Designing a minibinder for a YCII-related domain

How does a small helical protein grip a surface where greasy and charged groups lie side by side? This site on the YCII-related domain-containing protein of Ophiocordyceps australis mixes proline, methionine and leucine with arginine, glutamate and amides, so a binder must cover the first kind without stranding the second. Nothing here is measured: structures and binding outcomes alike are computed.

Target sequence: MASSIAKKYDFIVLVPDKPNAQAKRLQVRPLHMQKLTPKVESGTWKLGGAILNELPKDDNPNGFNFAGSALICVAENKDQVIQQLRDDVYATEGVWDVDNAQIYPFICATR

Starting binder, 93 residues: SSPYEILRAKYRKRVIELLSDVFGLLYDILKILNGKNTDEINMIDNAVIFIRSLVFGNRLSPEELKGIIETLEKIKAYLKKKLPEVIEEAKKQ

The two are predicted to dock like this:
């Protein structure tokens, strides 16, 4: 049995956008991406992407029907994951509805 | 580490620094435009996000990273010139 390096765990996260957040999401997206990079480089966030309510109608991301974000976050517990979400510019700028985020411990089978 | 891996790490670090600079400039511009984006700015925004996905989703060679550095330096220079133009145009509105 591998020794526990599991002071930290992976969590799969589905965080919805607030209603009518699309314009704000697109405006803030570059700042979100700028501040996301050190989290990805440190391994704190292993995966991140946008969730859509429906398949895109064309290749123009400005027309995408965004539902929220999906992430894989690394933390000791769920409360730390919630804090990571609340610290993000999408949360502080009113894009993410963190109170309704779905957060589960996650064991990755493939990558 | 081999000379290849040292060079790759150096170029990758430079790419990450340039991405941060470009995203900062894009945010400044998009905030001022406040939804009145041009097609050109939208195209650049989307292209930079695509470049980021390539860098984090792939093990790129030093040659590939150098090409990305050159592209991002051109984008950065363009955005640095564009930002004061967007500011001046916003003052007229």
């Amino acid at each position: 049995m591998a020794s526990s390096i599991a002071k930290k765990y992976d969590f799969i996260v589905l965080v919805p956008d607030k209603p009518n957040a699309q314009a704000k999401r697109l405006q803030v997206r570059p700042l979100h991406m700028q501040k996301l990079t050190p989290k990805v480089e440190s391994g704190t966030w292993k995966l991140g992407g946008a969730i859509l309510n429906e398949l895109p109608k064309d290749d123009n991301p400005n027309g995408f029907n965004f539902a929220g974000s999906a992430l894989i976050c690394v933390a000791e517990n769920k409360d730390q994951v919630i804090q990571q979400l609340r610290d993000d510019v999408y949360a502080t700028e009113g894009v993410w509805d963190v109170d309704n985020a779905q957060i589960y411990p996650f064991i990755c089978a493939t990558r | 580490s081999s000379p290849y891996e040292i060079l790759r790490a150096k170029y990758r670090k430079r790419v990450i620094e340039l991405l941060s600079d470009v995203f900062g400039l894009l945010y400044d511009i998009l905030k001022i435009l406040n939804g009145k984006n041009t097609d050109e700015i939208n195209m650049i925004d989307n292209a930079v996000i695509f470049i980021r996905s390539l860098v984090f989703g792939n093990r790129l060679s030093p040659e590939e990273l150098k090409g990305i550095i050159e592209t991002l330096e051109k984008i950065k220079a363009y955005l640095k010139k564009k930002l004061p133009e967007v500011i001046e145009e916003a003052k007229k509105q």

Every replacement is in the binder. Each variant is built from, and compared with, the working design, meaning the best so far.

1. Gain, loss or no change from I16->V/L26->Q/N46->L? In binder helix 1, I16 touches target E41 and L26 touches target P30; in helix 2, N46 hydrogen-bonds to target R29 and rests on target P61. Prediction: a large loss. No reliable bound arrangement emerges, and the three replacements cannot be judged separately.

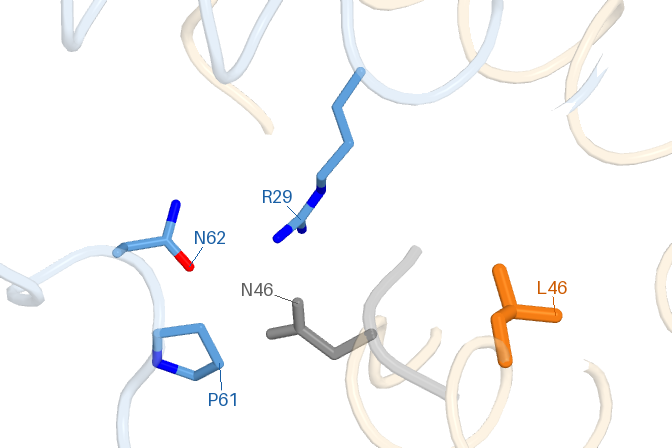
N46->L overlaid on the earlier pose near target R29, P61 and N62, with the old side chain gray, the new orange and the target blue. In every panel, a dashed line is a polar contact in that particular model; the discussion ignores those that don't recur across predictions.

2. Is F23->S/D45->K/I49->R worth synthesizing for tighter binding? F23 in helix 1 covers target P30, M33 and Q34; in helix 2, D45 forms a salt bridge with target R29, which I49 also touches. Prediction: no, it probably binds far worse. The binder finds no convincing placement, plausibly because two new positive charges face an arginine.

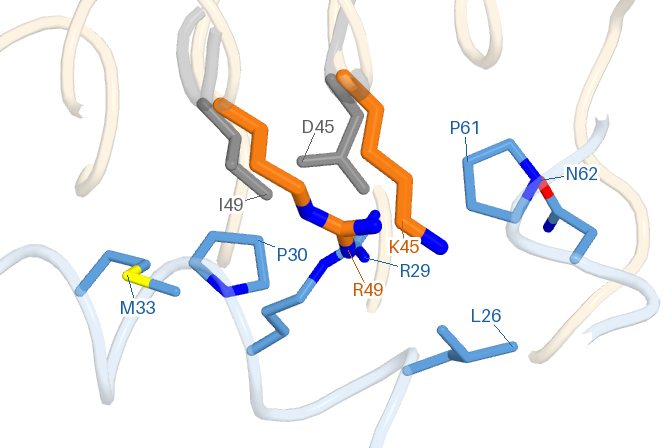
D45->K/I49->R overlaid on the earlier pose near target R29, P30 and M33.

3. What happens to binding with F23->Q, which removes the ring lying over target P30, M33 and Q34? Prediction: it probably improves, and this becomes the working design. Q23 still touches target P30 and M33. New hydrogen bonds join binder N46 to target N62 and binder R52 to the target M33 backbone, perhaps outweighing some lost packing.

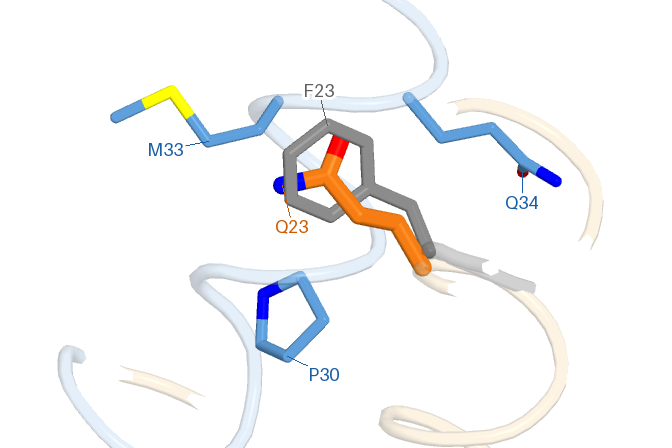
F23->Q beside target P30, M33 and Q34.

4. Gain, loss or no change from L26->Y, where leucine leans on target P30? Prediction: a large loss. No dependable complex forms in the model, suggesting that tyrosine's rigid ring is too bulky here.

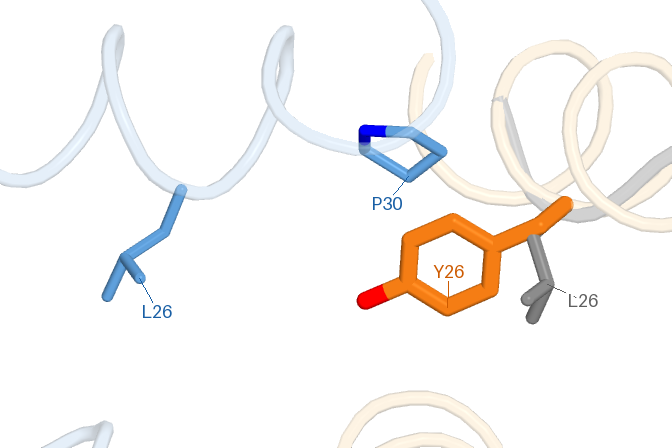
L26->Y overlaid on the earlier pose near target L26 and P30.

5. Is N34->T/N46->Y/F56->H worth making? Binder loop residue N34 hydrogen-bonds to target Q27, N46 bonds to target R29 and N62, and F56 in helix 2 touches target V40. Prediction: no, binding is probably much weaker. The binder's placement becomes uncertain; crowding by Y46 is one possible cause.

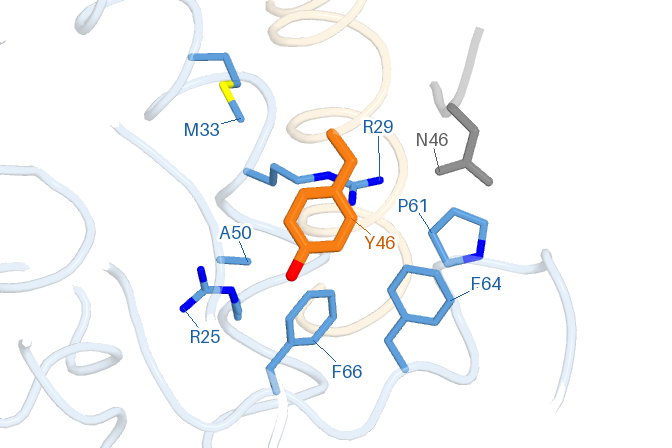
N46->Y overlaid on the earlier pose near target R29, M33, P61 and F64.

6. What happens with D39->E, at a helix 2 position with no lasting target contact? Prediction: binding probably stays level. E39 keeps the charge and also finds no partner, so the working design stands.

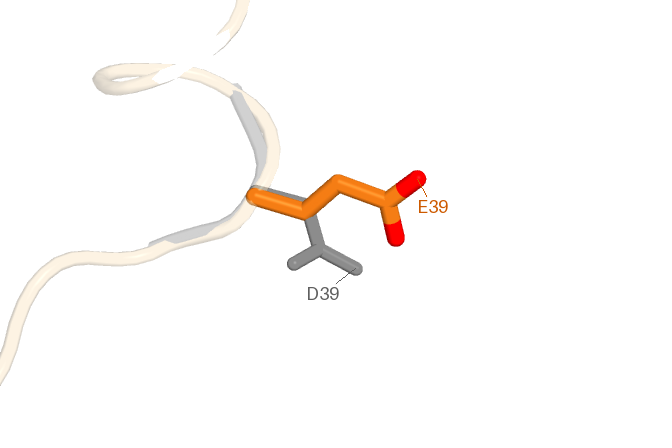
D39->E, with no target residue close enough to draw.

7. Gain, loss or no change from I16->T/Q23->F/R52->Q? I16 grazes target T37 and E41, Q23 touches target P30 and M33, and R52 in helix 2 hydrogen-bonds to target T37 and the M33 backbone. Prediction: a gain, and all three carry forward. T16 remains peripheral, the restored F23 regains target Q34, and F56 reaches target T37. Q52 keeps both hydrogen bonds with a shorter, neutral side chain, which may fit better, though no replacement can take sole credit.

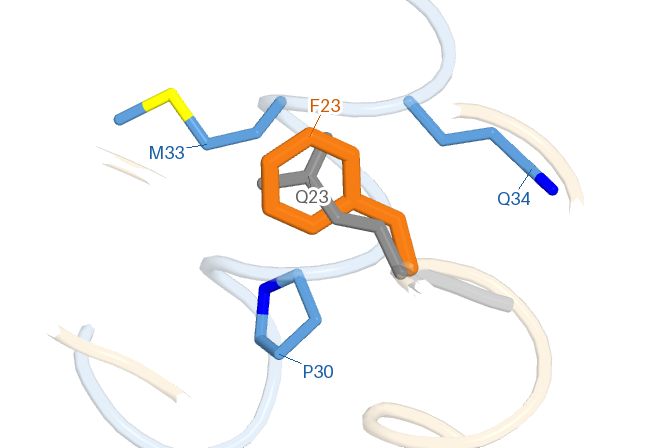
Q23->F beside target P30, M33 and Q34.

8. Is Y27->H/L30->Y/F56->P worth synthesizing? In helix 1, Y27 lies against target V28 and L31, and L30 against target P30; F56 covers target L36, T37 and V40. Prediction: no, it probably binds far worse. Y30 adds target Q27, but H27 keeps only target L31, P56 keeps only target V40, and N46 loses its bond to target R29. Reduced hydrophobic cover is a likely cause, and proline may distort the helix.

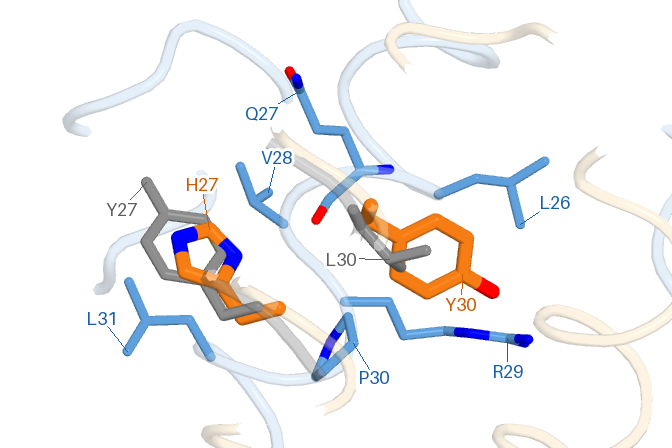
Y27->H/L30->Y beside target Q27, V28, P30 and L31.

9. What happens when L26->M replaces the leucine against target P30? Prediction: binding probably stays level, and leucine remains. Methionine makes the same contact, presumably because its flexible chain fits where tyrosine's ring does not.

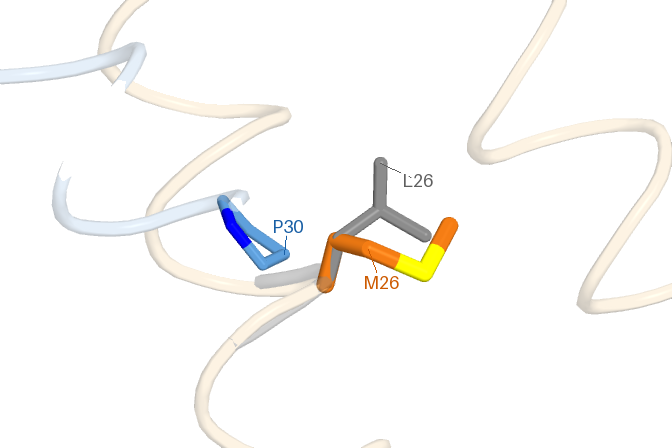
L26->M beside target P30.

10. Gain, loss or no change from R12->Q/F23->Y/L30->Y? R12 in helix 1 forms a salt bridge with target E41, while F23 and L30 share target P30. Prediction: a large loss. The bridge disappears, as does the bond from Q52 to the target M33 backbone. Both tyrosines retain the old contacts, but their bulk may disturb the fit.

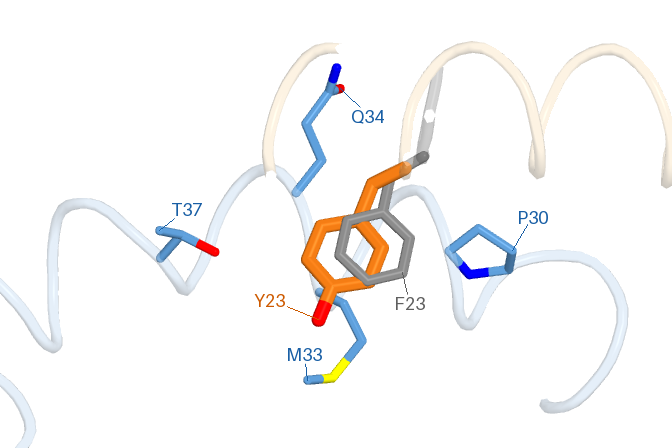
F23->Y beside target P30, M33, Q34 and T37.

11. Is F23->L/G24->T/L30->F worth making? F23 covers target P30, M33 and Q34, neighboring G24 skims target Q34, and L30 meets target P30. Prediction: no, it probably binds worse. Those contacts persist and F30 adds target Q27, but binder S20 loses its backbone hydrogen bond to target Q34, possibly because helix 1 sits differently.

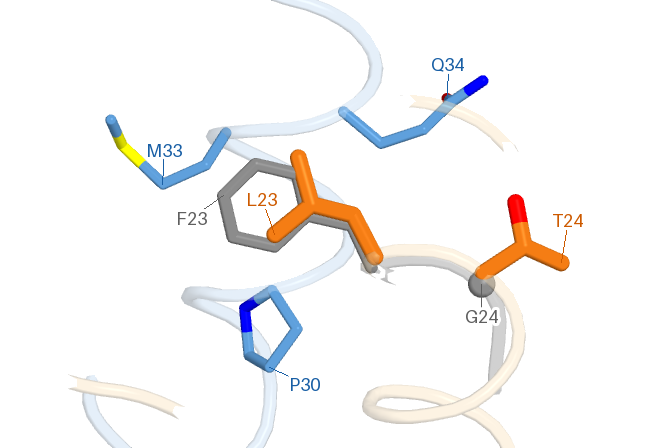
F23->L/G24->T beside target P30, M33 and Q34.

12. What happens with Q52->F, where glutamine hydrogen-bonds to target T37 and the M33 backbone? Prediction: binding probably deteriorates. The ring lies against target M33, L36 and T37, but that packing apparently cannot repay the lost hydrogen bonds.

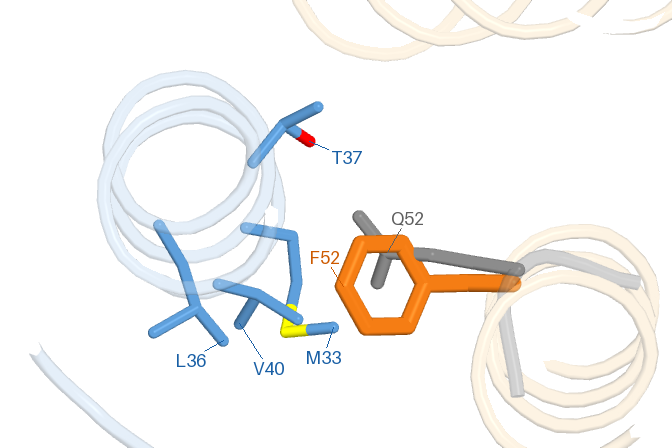
Q52->F beside target M33, L36, T37 and V40.

13. Gain, loss or no change from R12->I/F23->W/L26->A? R12 pairs with target E41, and binder F23 and L26 both touch target P30. Prediction: a large loss. I12 has no partner. W23 and A26 keep theirs, but the binder shifts and loses hydrogen bonds to target Q27 and N62. Enlarging one side chain while shrinking its neighbor may tilt the helix.

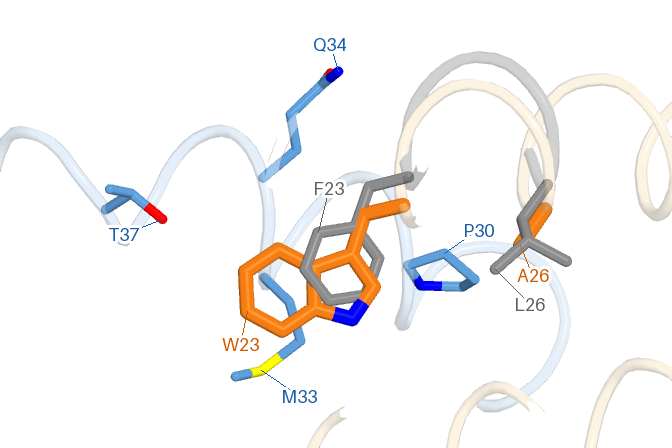
F23->W/L26->A beside target P30, M33, Q34 and T37.

14. Is N42->V worth synthesizing, given that this helix 2 asparagine rests against target N62? Prediction: yes, it likely binds better, and it joins the working design. V42 packs against target P61 and makes a backbone hydrogen bond to target R29. Binder T38 and D39 now bond to target N62 in place of N46, while N34 loses its bond to target Q27. A compact hydrophobic group probably seats better against the proline-containing loop.

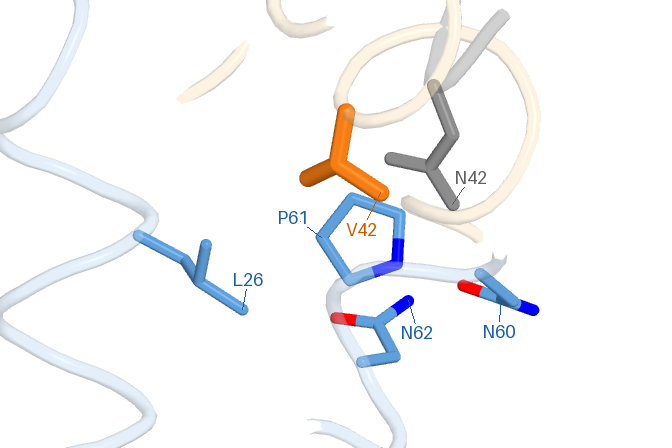
N42->V beside target L26, N60, P61 and N62.

15. What happens with K31->S, where a helix 1 lysine only brushes target Q27? Prediction: binding probably stays level, and K31 remains. Serine is equally marginal, and contacts gained and lost elsewhere seem to cancel.

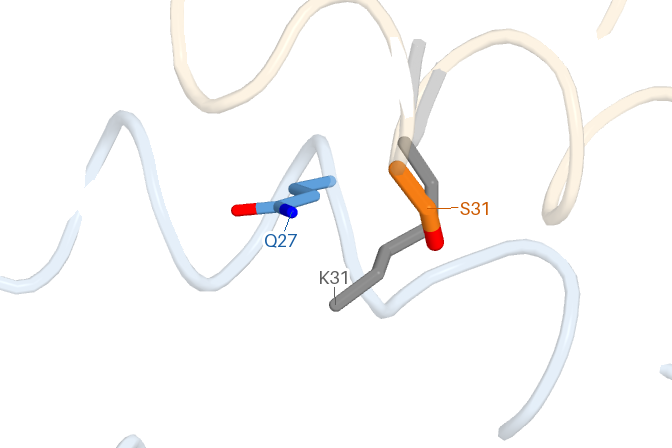
K31->S beside target Q27.

16. Gain, loss or no change from T16->E/F23->L/D39->N? T16 now hydrogen-bonds to target E41, F23 covers target P30, M33 and Q34, and D39 bonds to target N60 and N62. Prediction: a large loss. L23 keeps its partners, but N39 bonds only to target N60, and V42 loses its bond to target R29. E16 sits close to target E41, so charge repulsion likely contributes.

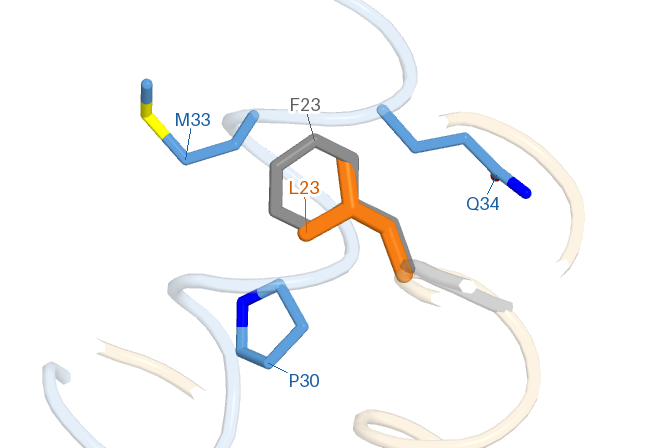
F23->L beside target P30, M33 and Q34.

17. Is S20->D/N34->G/Q52->H worth making? S20 in helix 1 hydrogen-bonds to target Q34, N34 grazes target Q27, and Q52 bonds to target M33 and T37. Prediction: probably not; binding looks unchanged, so none is kept. D20 retains the backbone bond, G34 stays marginal, and H52 touches target M33 while still bonding to T37, which may be why histidine is tolerated.

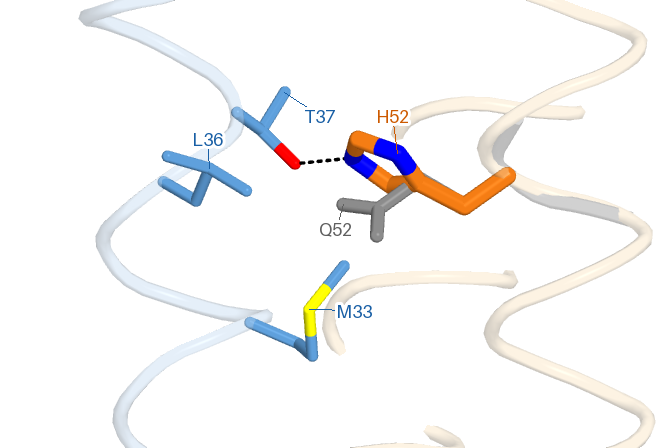
Q52->H beside target M33, L36 and T37.

18. What happens when R12->L removes the arginine paired with target E41? Prediction: binding probably stays level, and R12 remains. Leucine makes no lasting contact, and T16 also loses its bond to target E41. These interactions may gain little over contact with water.

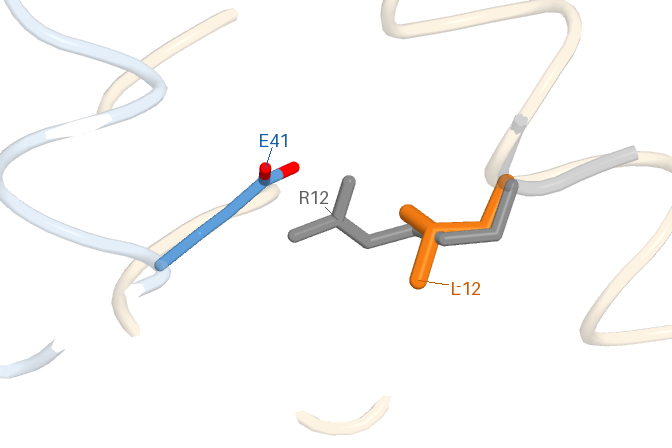
R12->L beside target E41.

The best design is variant 14, which differs from the start by I16->T/N42->V/R52->Q. It is predicted to bind far better than the starting binder, with a confidently modelled interface.

Final sequence: SSPYEILRAKYRKRVTELLSDVFGLLYDILKILNGKNTDEIVMIDNAVIFIQSLVFGNRLSPEELKGIIETLEKIKAYLKKKLPEVIEEAKKQ

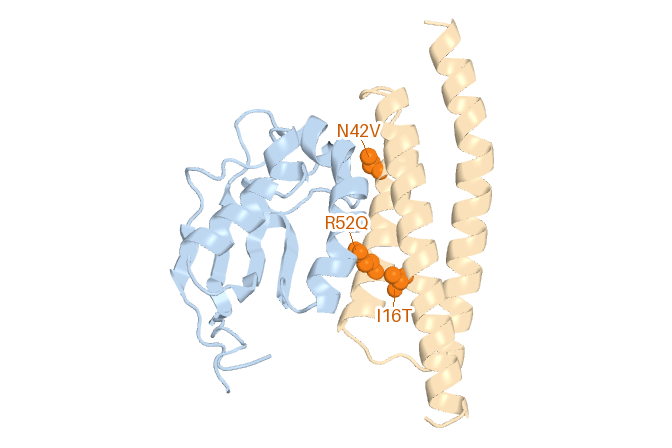
The final complex, with the target pale blue, the binder pale orange and the side chains that differ from the start as orange spheres.

What does this target want? The predictions favor moderately sized side chains around target P30: leucine or methionine at binder position 26, leucine at 30, and phenylalanine or glutamine at 23, where glutamine wins the only isolated comparison. They also favor a small hydrophobic residue at 42 against target P61, and a hydrogen-bonding one at 52 facing target M33 and T37. The best design keeps aromatic Y27 and F56 over hydrophobic patches, and D45, N46 and I49 around target R29, although these are only varied in combination. The salt bridge from binder R12 looks dispensable.

The predictions disfavor tyrosine at binder position 26 and phenylalanine at 52. Less certainly, since the evidence comes from combined replacements, they argue against rings at 30, proline at 56, positive charges facing target R29 and a negative charge beside target E41.